Scientist: What is the target, and where is the site?

Colleague: It is a NUMOD4 domain-containing protein from Streptomyces, possibly just one domain. The modelled site spans helix, strand and loop residues, mixing hydrophobic and charged side chains.

Scientist: Here is the target sequence: MRIGGGDRMSQPVITEEWRKIPGFKPIYEVSNFGEVRSWGHLAQGRTLNVRLHSVTGLPEVRVARKGQRGCRAEYVHKLVALAFPEEEK

And the starting nanobody: QVQLQESGGGLVQAGGSLRLSCAASGFTSSIDLMGWYRQAPGKEREFVAAISRYGLIYYADSVKGRFTISRDNAKNTVYLQMNSLKPEDTAVYYCAAEEFGGDPEFTYWGQGTQVTVSS

Co-folded model of the target and the binder:
């Protein structure tokens, strides 16, 4: 990518930030890059496998909410939205 | 009253380009995901592309490298730049939106805009 002539300032560096996901077990984190990881017993921060929903085509991961036994499919973009809320006008 | 209004459809020769737009209005909360689906005659509706309010972008494999989705959050408008169009891209294109905090799937749909690619 070329930004005009002469010396150009570099693009801002956007670094991956990880946050816990409100309402979900505290072993799970989601990043601003749309990755989900688990710190559960044997996971050691492993990034979770993403599968595409067969109808919507959107990526999902299997995670457990607080108090839930077992995992259920959750859309990655919903987890990001919970962890990275934007200021509303 | 929630409305999604598509525009930019039409007839184009193979190899050509079109830019679709979809403006959303009437939402009481912010819109999280906006996207595009398409349906050709006799086929099921299929996913094309989606973009979240954070800029996370998803594409169907069949359109990667040819289509580009973008979004103007201030205008609640999503765009689909379609390049290198093929006859197989002929379909009605539907805009879809999901409210922040709403159902986990798209619940609001536009009326559709026809895209026809002639060989």
């Amino acid at each position: 990518m070329r930004i005009g002539g002469g010396d150009r300032m570099s693009q801002p560096v956007i670094t991956e930030e990880w946050r816990k996901i409100p309402g979900f077990k505290p072993i799970y984190e989601v990043s601003n890059f749309g990755e989900v990881r688990s710190w559960g017993h044997l996971a050691q921060g492993r990034t979770l496998n993403v599968r595409l929903h067969s109808v919507t085509g959107l990526p999902e991961v299997r995670v457990a909410r607080k108090g839930q036994r077992g995992c259920r499919a959750e859309y990655v973009h919903k987890l990001v939205a919970l962890a990275f809320p934007e200021e509303e006008k | 009253q929630v409305q999604l209004q598509e525009s930019g459809g039409g007839l184009v020769q193979a190899g050509g380009s079109l830019r679709l737009s979809c403006a959303a209005s009437g939402f009481t909360s912010s819109i999280d995901l906006m996207g595009w689906y398409r349906q050709a005659p006799g086929k099921e509706r299929e996913f094309v592309a989606a973009i979240s309010r954070y800029g996370l972008i998803y594409y169907a494999d069949s359109v990667k490298g040819r289509f580009t989705i973008s979004r103007d959050n201030a205008k609640n408008t999503v765009y689909l730049q379609m390049n290198s169009l093929k006859p197989e891209d002929t379909a009605v294109y539907y805009c879809a939106a999901e409210e922040f905090g709403g159902d986990p799937e798209f619940t609001y749909w536009g009326q559709g805009t026809q895209v026809t690619v002639s060989s």

Colleague: Every structure and effect on binding here is a computational prediction, not a measurement. Numbering runs sequentially along each chain, without an antibody scheme, and mutations are always in the binder.

Scientist: What about aspartate in place of Ser30, valine in place of Leu56, glycine in place of Asp103 and methionine in place of Phe106?

Colleague: Leu56 lies against target Phe33, Gly34 and Val80, and Phe106 against target Leu58. Asp103 grazes target Lys78, while Ser30 has no stable partner. The design ranks far worse, with no reliable placement. Shrinking two hydrophobic contacts may be responsible.

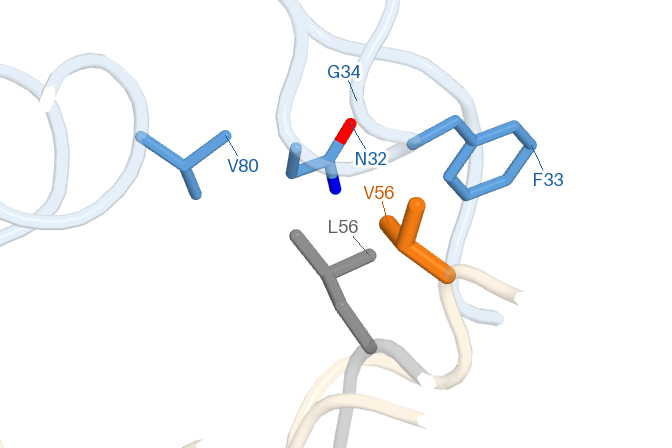
Valine in place of Leu56 near target Phe33, Gly34 and Val80, with the old side chain gray, the new orange and the target blue. Each close-up shows one of several predicted models, with close polar atoms joined by dashes; some don't hold up in repeat predictions, and the text doesn't count them.

Scientist: And asparagine in place of Ser30, with tyrosine in place of Arg53?

Colleague: Arg53, in CDR2, forms salt bridges with target Glu86 and Glu88. Predicted affinity is about unchanged, so the start remains the working design. Tyr53 finds no lasting contact, but Asn30 hydrogen-bonds to target Glu86, perhaps compensating.

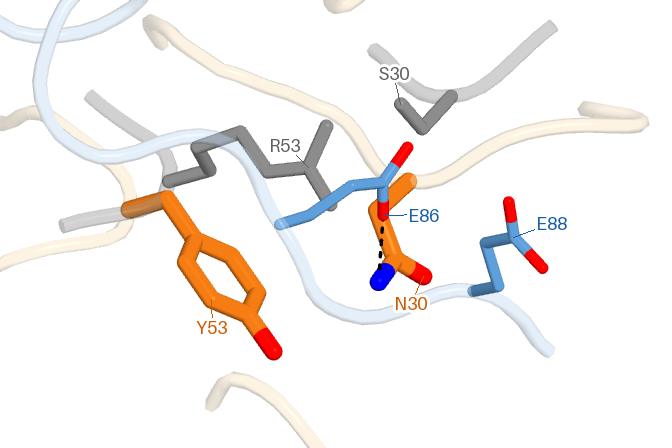
Asparagine in place of Ser30 and tyrosine in place of Arg53, near target Glu86 and Glu88.

Scientist: What does methionine in place of Phe106 do alone?

Colleague: It removes the CDR3 ring resting on target Leu58. The modelled interface deteriorates, and the binder's position becomes uncertain. A flexible chain probably cannot reproduce that broad, rigid packing surface.

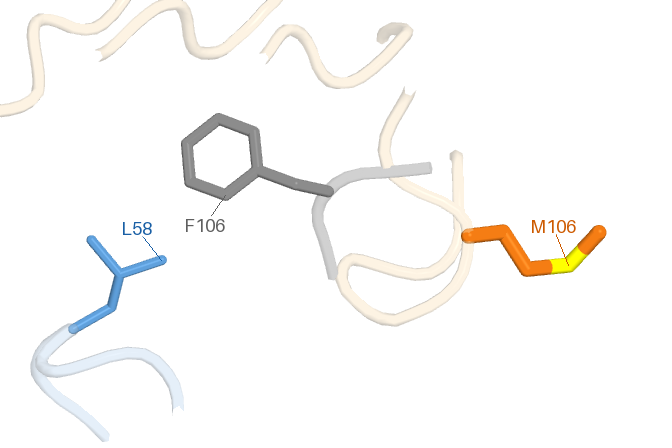
Methionine in place of Phe106 beside target Leu58, overlaid on the earlier pose.

Scientist: How about alanine in place of Leu33 and serine in place of Gly102?

Colleague: Leu33, in CDR1, contacts target Leu58 and His77, and Gly102's backbone hydrogen-bonds to target Lys78. Predicted affinity falls sharply, with no dependable pose. Lost leucine packing is a plausible cause, though neither mutation is isolated.

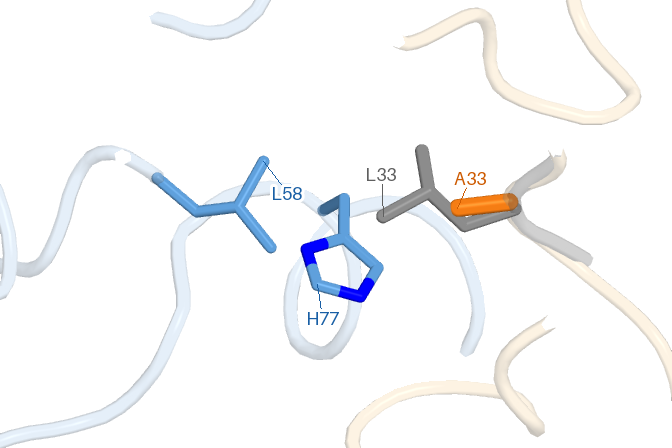
Alanine in place of Leu33 near target Leu58 and His77, overlaid on the earlier pose.

Scientist: Tyrosine in place of Leu56, with isoleucine in place of Tyr58?

Colleague: In CDR2, Leu56 covers target Phe33, Gly34 and Val80, while Tyr58 meets target Leu58 and Pro59. The design ranks about level and is not kept. Tyr56 adds target Val76 and His77, but Ile58 keeps only Pro59, and binder Phe47 leaves target Thr56. Gains and losses may cancel.

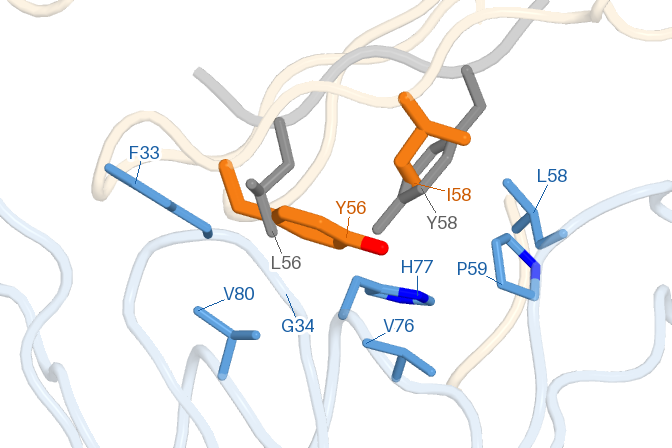
Tyrosine in place of Leu56 and isoleucine in place of Tyr58, near target Phe33, Pro59 and His77.

Scientist: Suppose we have lysine in place of Arg53, arginine in place of Tyr54, leucine in place of Tyr58 and proline in place of Phe106.

Colleague: Tyr54 hydrogen-bonds to the target backbone at Phe84 and Pro85. The others supply the salt bridges to target Glu86 and Glu88 and packing around target Leu58. This comes out far behind in the prediction, without a trustworthy pose. Losing Phe106 likely contributes, given the methionine result.

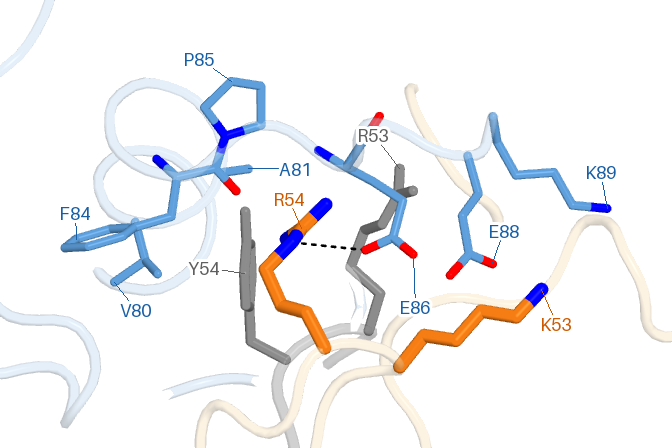
Arginine in place of Tyr54 and lysine in place of Arg53, near target Phe84, Glu86 and Glu88.

Scientist: What of tryptophan in place of Asp32, lysine in place of Leu33, asparagine in place of Tyr58 and leucine in place of Phe100?

Colleague: Asp32 skims target His77, Lys78 and Ala81. Leu33 and Tyr58 share target Leu58, and Phe100 rests on target Ala81. The modelled interface deteriorates greatly, and no clear placement emerges. Polar groups may be poorly tolerated against that target leucine.

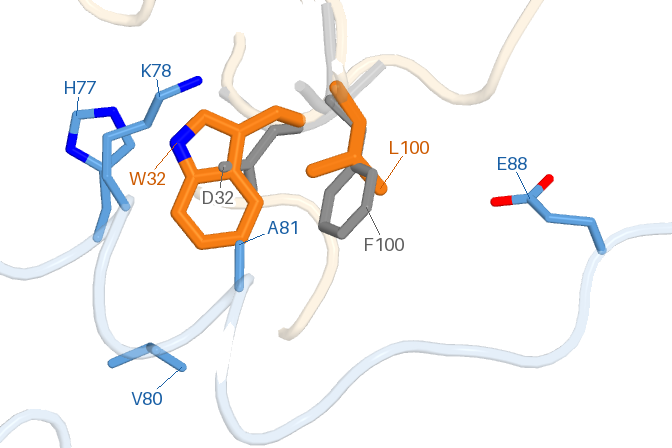
Leucine in place of Phe100 and tryptophan in place of Asp32, near target His77 and Ala81, overlaid on the earlier pose.

Scientist: And leucine in place of Asp32, with alanine in place of Glu105?

Colleague: Asp32 makes only those glancing contacts, whereas Glu105, in CDR3, touches target Thr56 and hydrogen-bonds to target Tyr75. Predicted affinity rises, making this the working design. Leu32 settles against target His77 and Ala81, and Ala105 still touches Tyr75. Leucine may suit this helix because it is easier to bury than aspartate, but either mutation could be responsible.

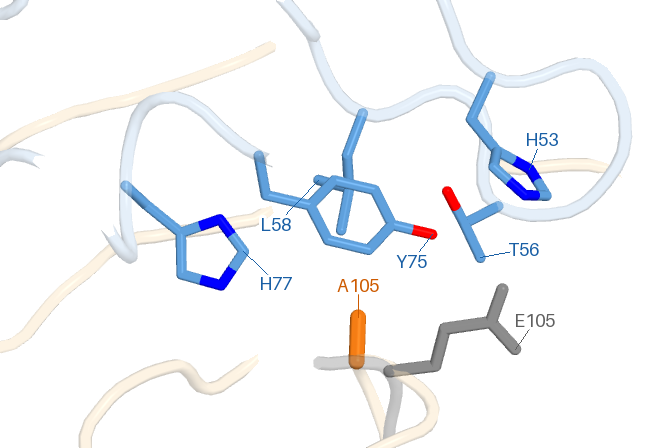
Alanine in place of Glu105, near target Thr56 and Tyr75.

Scientist: From there, lysine in place of Tyr54, tryptophan in place of Gly55, histidine in place of Glu98 and leucine in place of Ala105?

Colleague: Tyr54 now touches target Ala81 and bonds to the backbone of target Phe84 and Glu86. Gly55 brushes target Ile3, and Ala105 meets target Tyr75. Glu98 hydrogen-bonds to target His77 and pairs with target Lys78's charge. The design ranks worse. The binder shifts, with Lys54 and Trp55 reaching target Glu87, His98 meeting target Leu58, and Leu105 unengaged. Both bonds to Lys78 and Phe106's packing disappear, which may explain the decline.

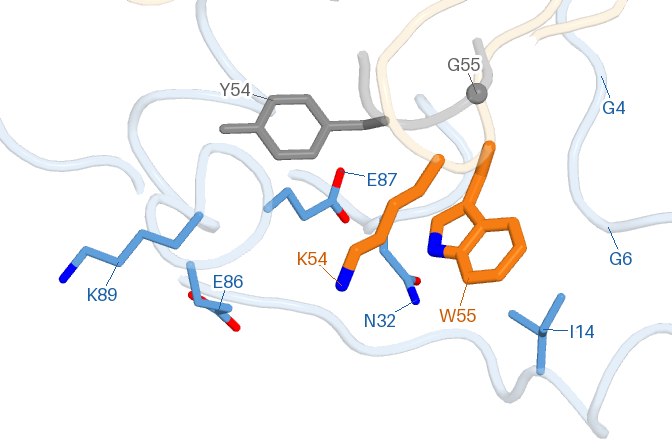
Lysine in place of Tyr54 and tryptophan in place of Gly55, near target Ile14, Asn32 and Glu87.

Scientist: What about just leucine in place of Tyr54?

Colleague: That removes the tyrosine's hydrogen bonds to the target backbone. The modelled interface improves, and the mutation is kept. Leu54 lies against target Glu87, and binder Arg53 gains packing with target Glu88. Those bonds appear dispensable, though the new contacts don't clearly explain the gain.

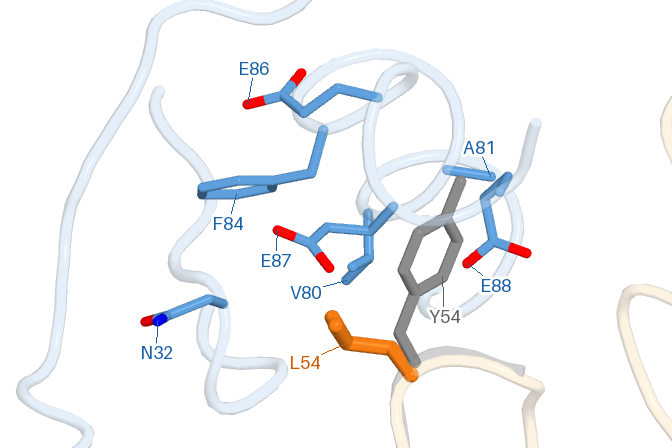
Leucine in place of Tyr54, near target Phe84, Glu86 and Glu87.

Scientist: Consider glutamine in place of Leu33, methionine in place of Ala50, histidine in place of Leu54 and lysine in place of Tyr58.

Colleague: Leu33 contacts target Leu58 and His77, Ala50 grazes that leucine, Leu54 meets target Glu87, and Tyr58 covers target Pro59 and His77. Predicted affinity falls steeply. The binder docks differently: Gln33 and Met50 meet target Phe33, His54 bonds to target Glu35, and Lys58 pairs with target Glu87. The original hydrophobic fit seems disrupted.

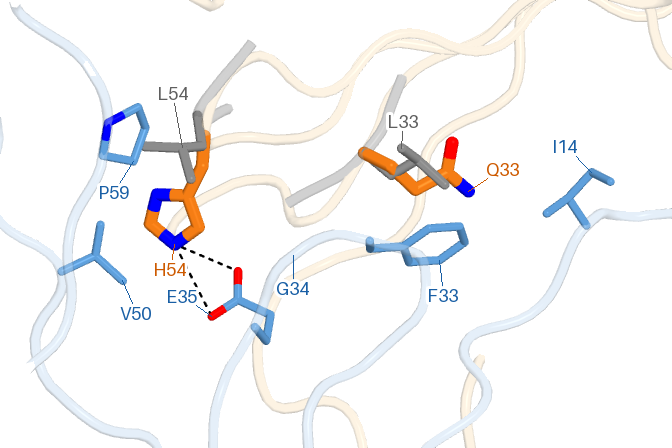
Histidine in place of Leu54 and glutamine in place of Leu33, near target Phe33 and Glu35, with the old binder overlaid on the new pose.

Scientist: And leucine in place of Phe100 by itself?

Colleague: That CDR3 ring rests on target Ala81. The ranking hardly moves, and the working design stays. Leu100 has no consistent partner, while binder Pro104 picks up target Tyr75, so the ring seems inessential.

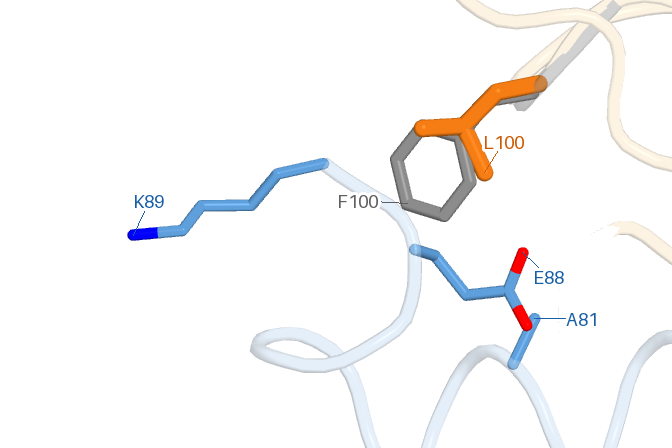
Leucine in place of Phe100, near target Ala81, Glu88 and Lys89.

Scientist: What if that mutation comes with leucine in place of Arg53, serine in place of Gly102 and glutamate in place of Pro104?

Colleague: Besides Phe100 on target Ala81, Arg53 touches target Glu88, Gly102 bonds to target Lys78, and Pro104 has no regular contact. This comes out ahead in the prediction, and all four carry forward. Leu53 meets target Glu86, Ser102 preserves the backbone bond, and Leu100 and Glu104 make only light contact. Binder Ser30 gains a hydrogen bond to Glu86, and Leu54 moves from target Glu87 to Val80. Better hydrophobic seating may help, but no single mutation earns the credit.

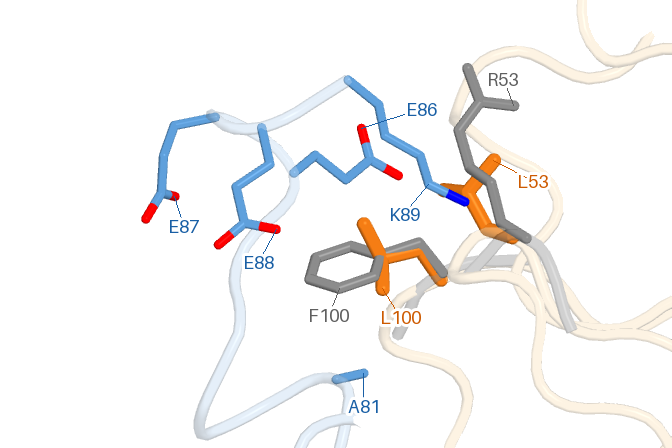
Leucine in place of both Arg53 and Phe100, near target Ala81, Glu86 and Glu88.

Scientist: Glutamate in place of Asp103?

Colleague: Asp103 just brushes target Lys78. Predicted affinity holds roughly steady, and the mutation is not adopted. The longer acid still only brushes the lysine, suggesting a peripheral position. Binder Ser30 loses its hydrogen bond without evident cost.

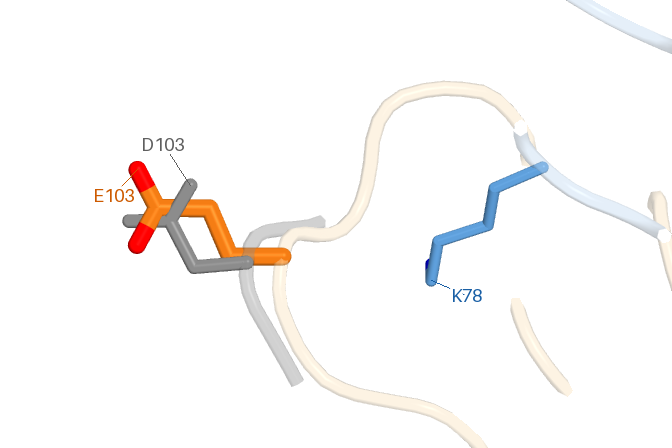
Glutamate in place of Asp103, beside target Lys78.

Scientist: How about valine in place of Ala50 and asparagine in place of Leu53?

Colleague: Ala50 scarcely reaches target Leu58, and Leu53 leans on target Glu86. The design ranks worse. Val50 now contacts Leu58, but Asn53 is unengaged and binder Leu54 leaves target Val80. Either added bulk or lost leucine packing could unsettle CDR2.

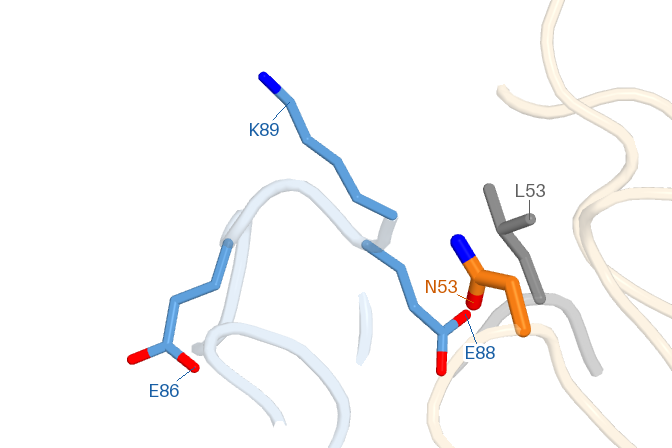
Asparagine in place of Leu53, near target Glu86, Glu88 and Lys89.

Scientist: And lysine in place of Ser29, alongside glutamate in place of Asp103?

Colleague: Ser29, in CDR1, has no stable contact, and Asp103 grazes target Lys78. The prediction is about even, so neither is kept. Their replacements behave similarly. Binder Ser30 and Leu53 release target Glu86, while Leu54 and Leu100 gain target Glu87 and Glu88 respectively, perhaps an even trade.

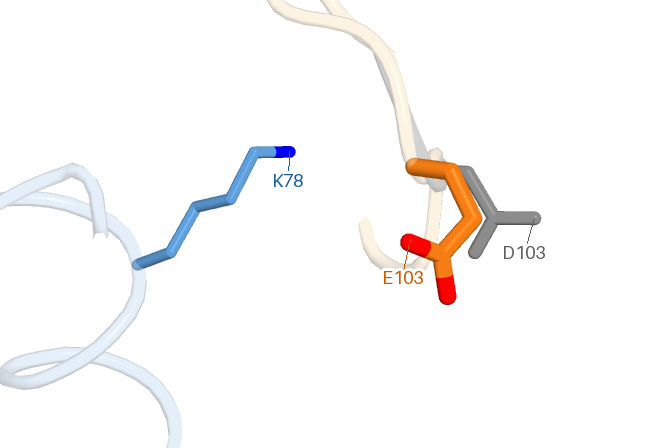
Glutamate in place of Asp103, with target Lys78.

Scientist: What happens with isoleucine in place of Leu54, arginine in place of Gly55, tyrosine in place of Leu56 and threonine in place of Ser102?

Colleague: Leu54 touches target Val80 and Lys89, and Leu56 target Phe33, Gly34, His77 and Val80. Gly55 lacks a partner, and Ser102 bonds to target Lys78. The modelled interface deteriorates. Ile54 keeps only Val80, Tyr56 trades Phe33 for target Val76, Arg55 stays unengaged, and Thr102 retains the bond. Binder Ser30 and Phe47 also lose contacts, so the altered shapes may disturb the wider fit.

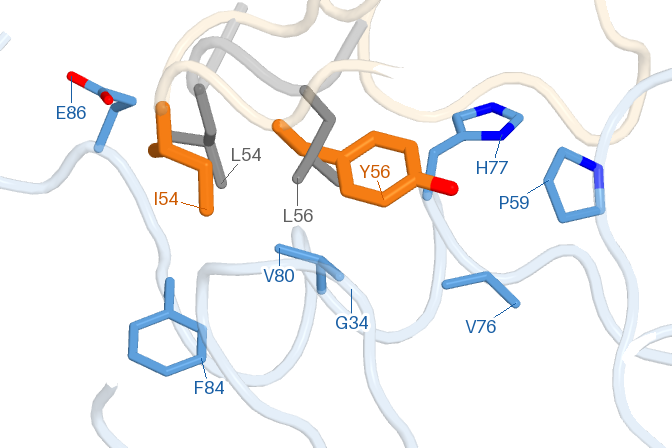
Tyrosine in place of Leu56 and isoleucine in place of Leu54, near target Val76, His77 and Val80.

Scientist: And isoleucine in place of Leu53, phenylalanine in place of Leu56, leucine in place of Glu98 and arginine in place of Glu104?

Colleague: Leu53 meets target Glu86, and Leu56 the patch around target Phe33. Glu98 bonds to target His77 and Lys78, and Glu104 skims that lysine. Predicted affinity falls a long way, leaving no credible pose. Removing two acids and adding a positive charge near Lys78 is a likely contributor.

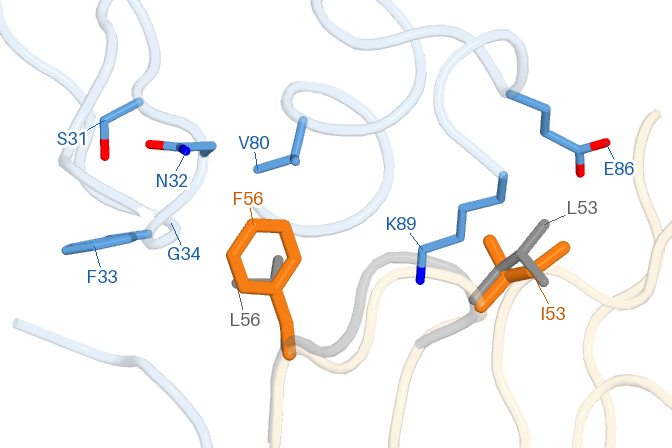
Phenylalanine in place of Leu56 and isoleucine in place of Leu53, near target Phe33, Val80 and Glu86, overlaid on the earlier pose.

Scientist: Which design is best overall?

Colleague: The one carrying Leu32, Leu53, Leu54, Leu100, Ser102, Glu104 and Ala105. It ranks far better than the start, with a confidently predicted interface.

Its sequence is: QVQLQESGGGLVQAGGSLRLSCAASGFTSSILLMGWYRQAPGKEREFVAAISLLGLIYYADSVKGRFTISRDNAKNTVYLQMNSLKPEDTAVYYCAAEELGSDEAFTYWGQGTQVTVSS

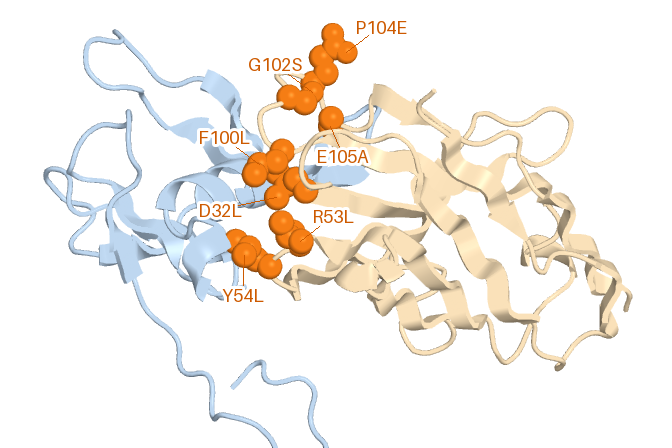
The final complex, with the target pale blue, the binder pale orange and side chains differing from the start as orange spheres.

Scientist: So what does this target want from a binder?

Colleague: The predictions favor hydrophobic cover around target Leu58, Pro59 and His77, supplied by binder Leu33, Phe47, Tyr58 and Phe106, with framework Tyr37 hydrogen-bonding to the backbone of target Thr56. They also favor leucines at binder positions 32, 53, 54 and 56, around target Val80, Ala81 and Glu86. Single mutations support Phe106 and Leu54, while the rest depends on contacts and combined changes.

The favored polar contacts are an acid at binder position 98, engaging target His77 and Lys78, and a backbone hydrogen bond from position 102 to that lysine. Alanine at binder position 105 suffices against target Tyr75. The predictions argue against losing the ring at 106 and, less directly, against small or polar residues at 33, polar replacements at 58, or stripping away the negative charge facing target Lys78.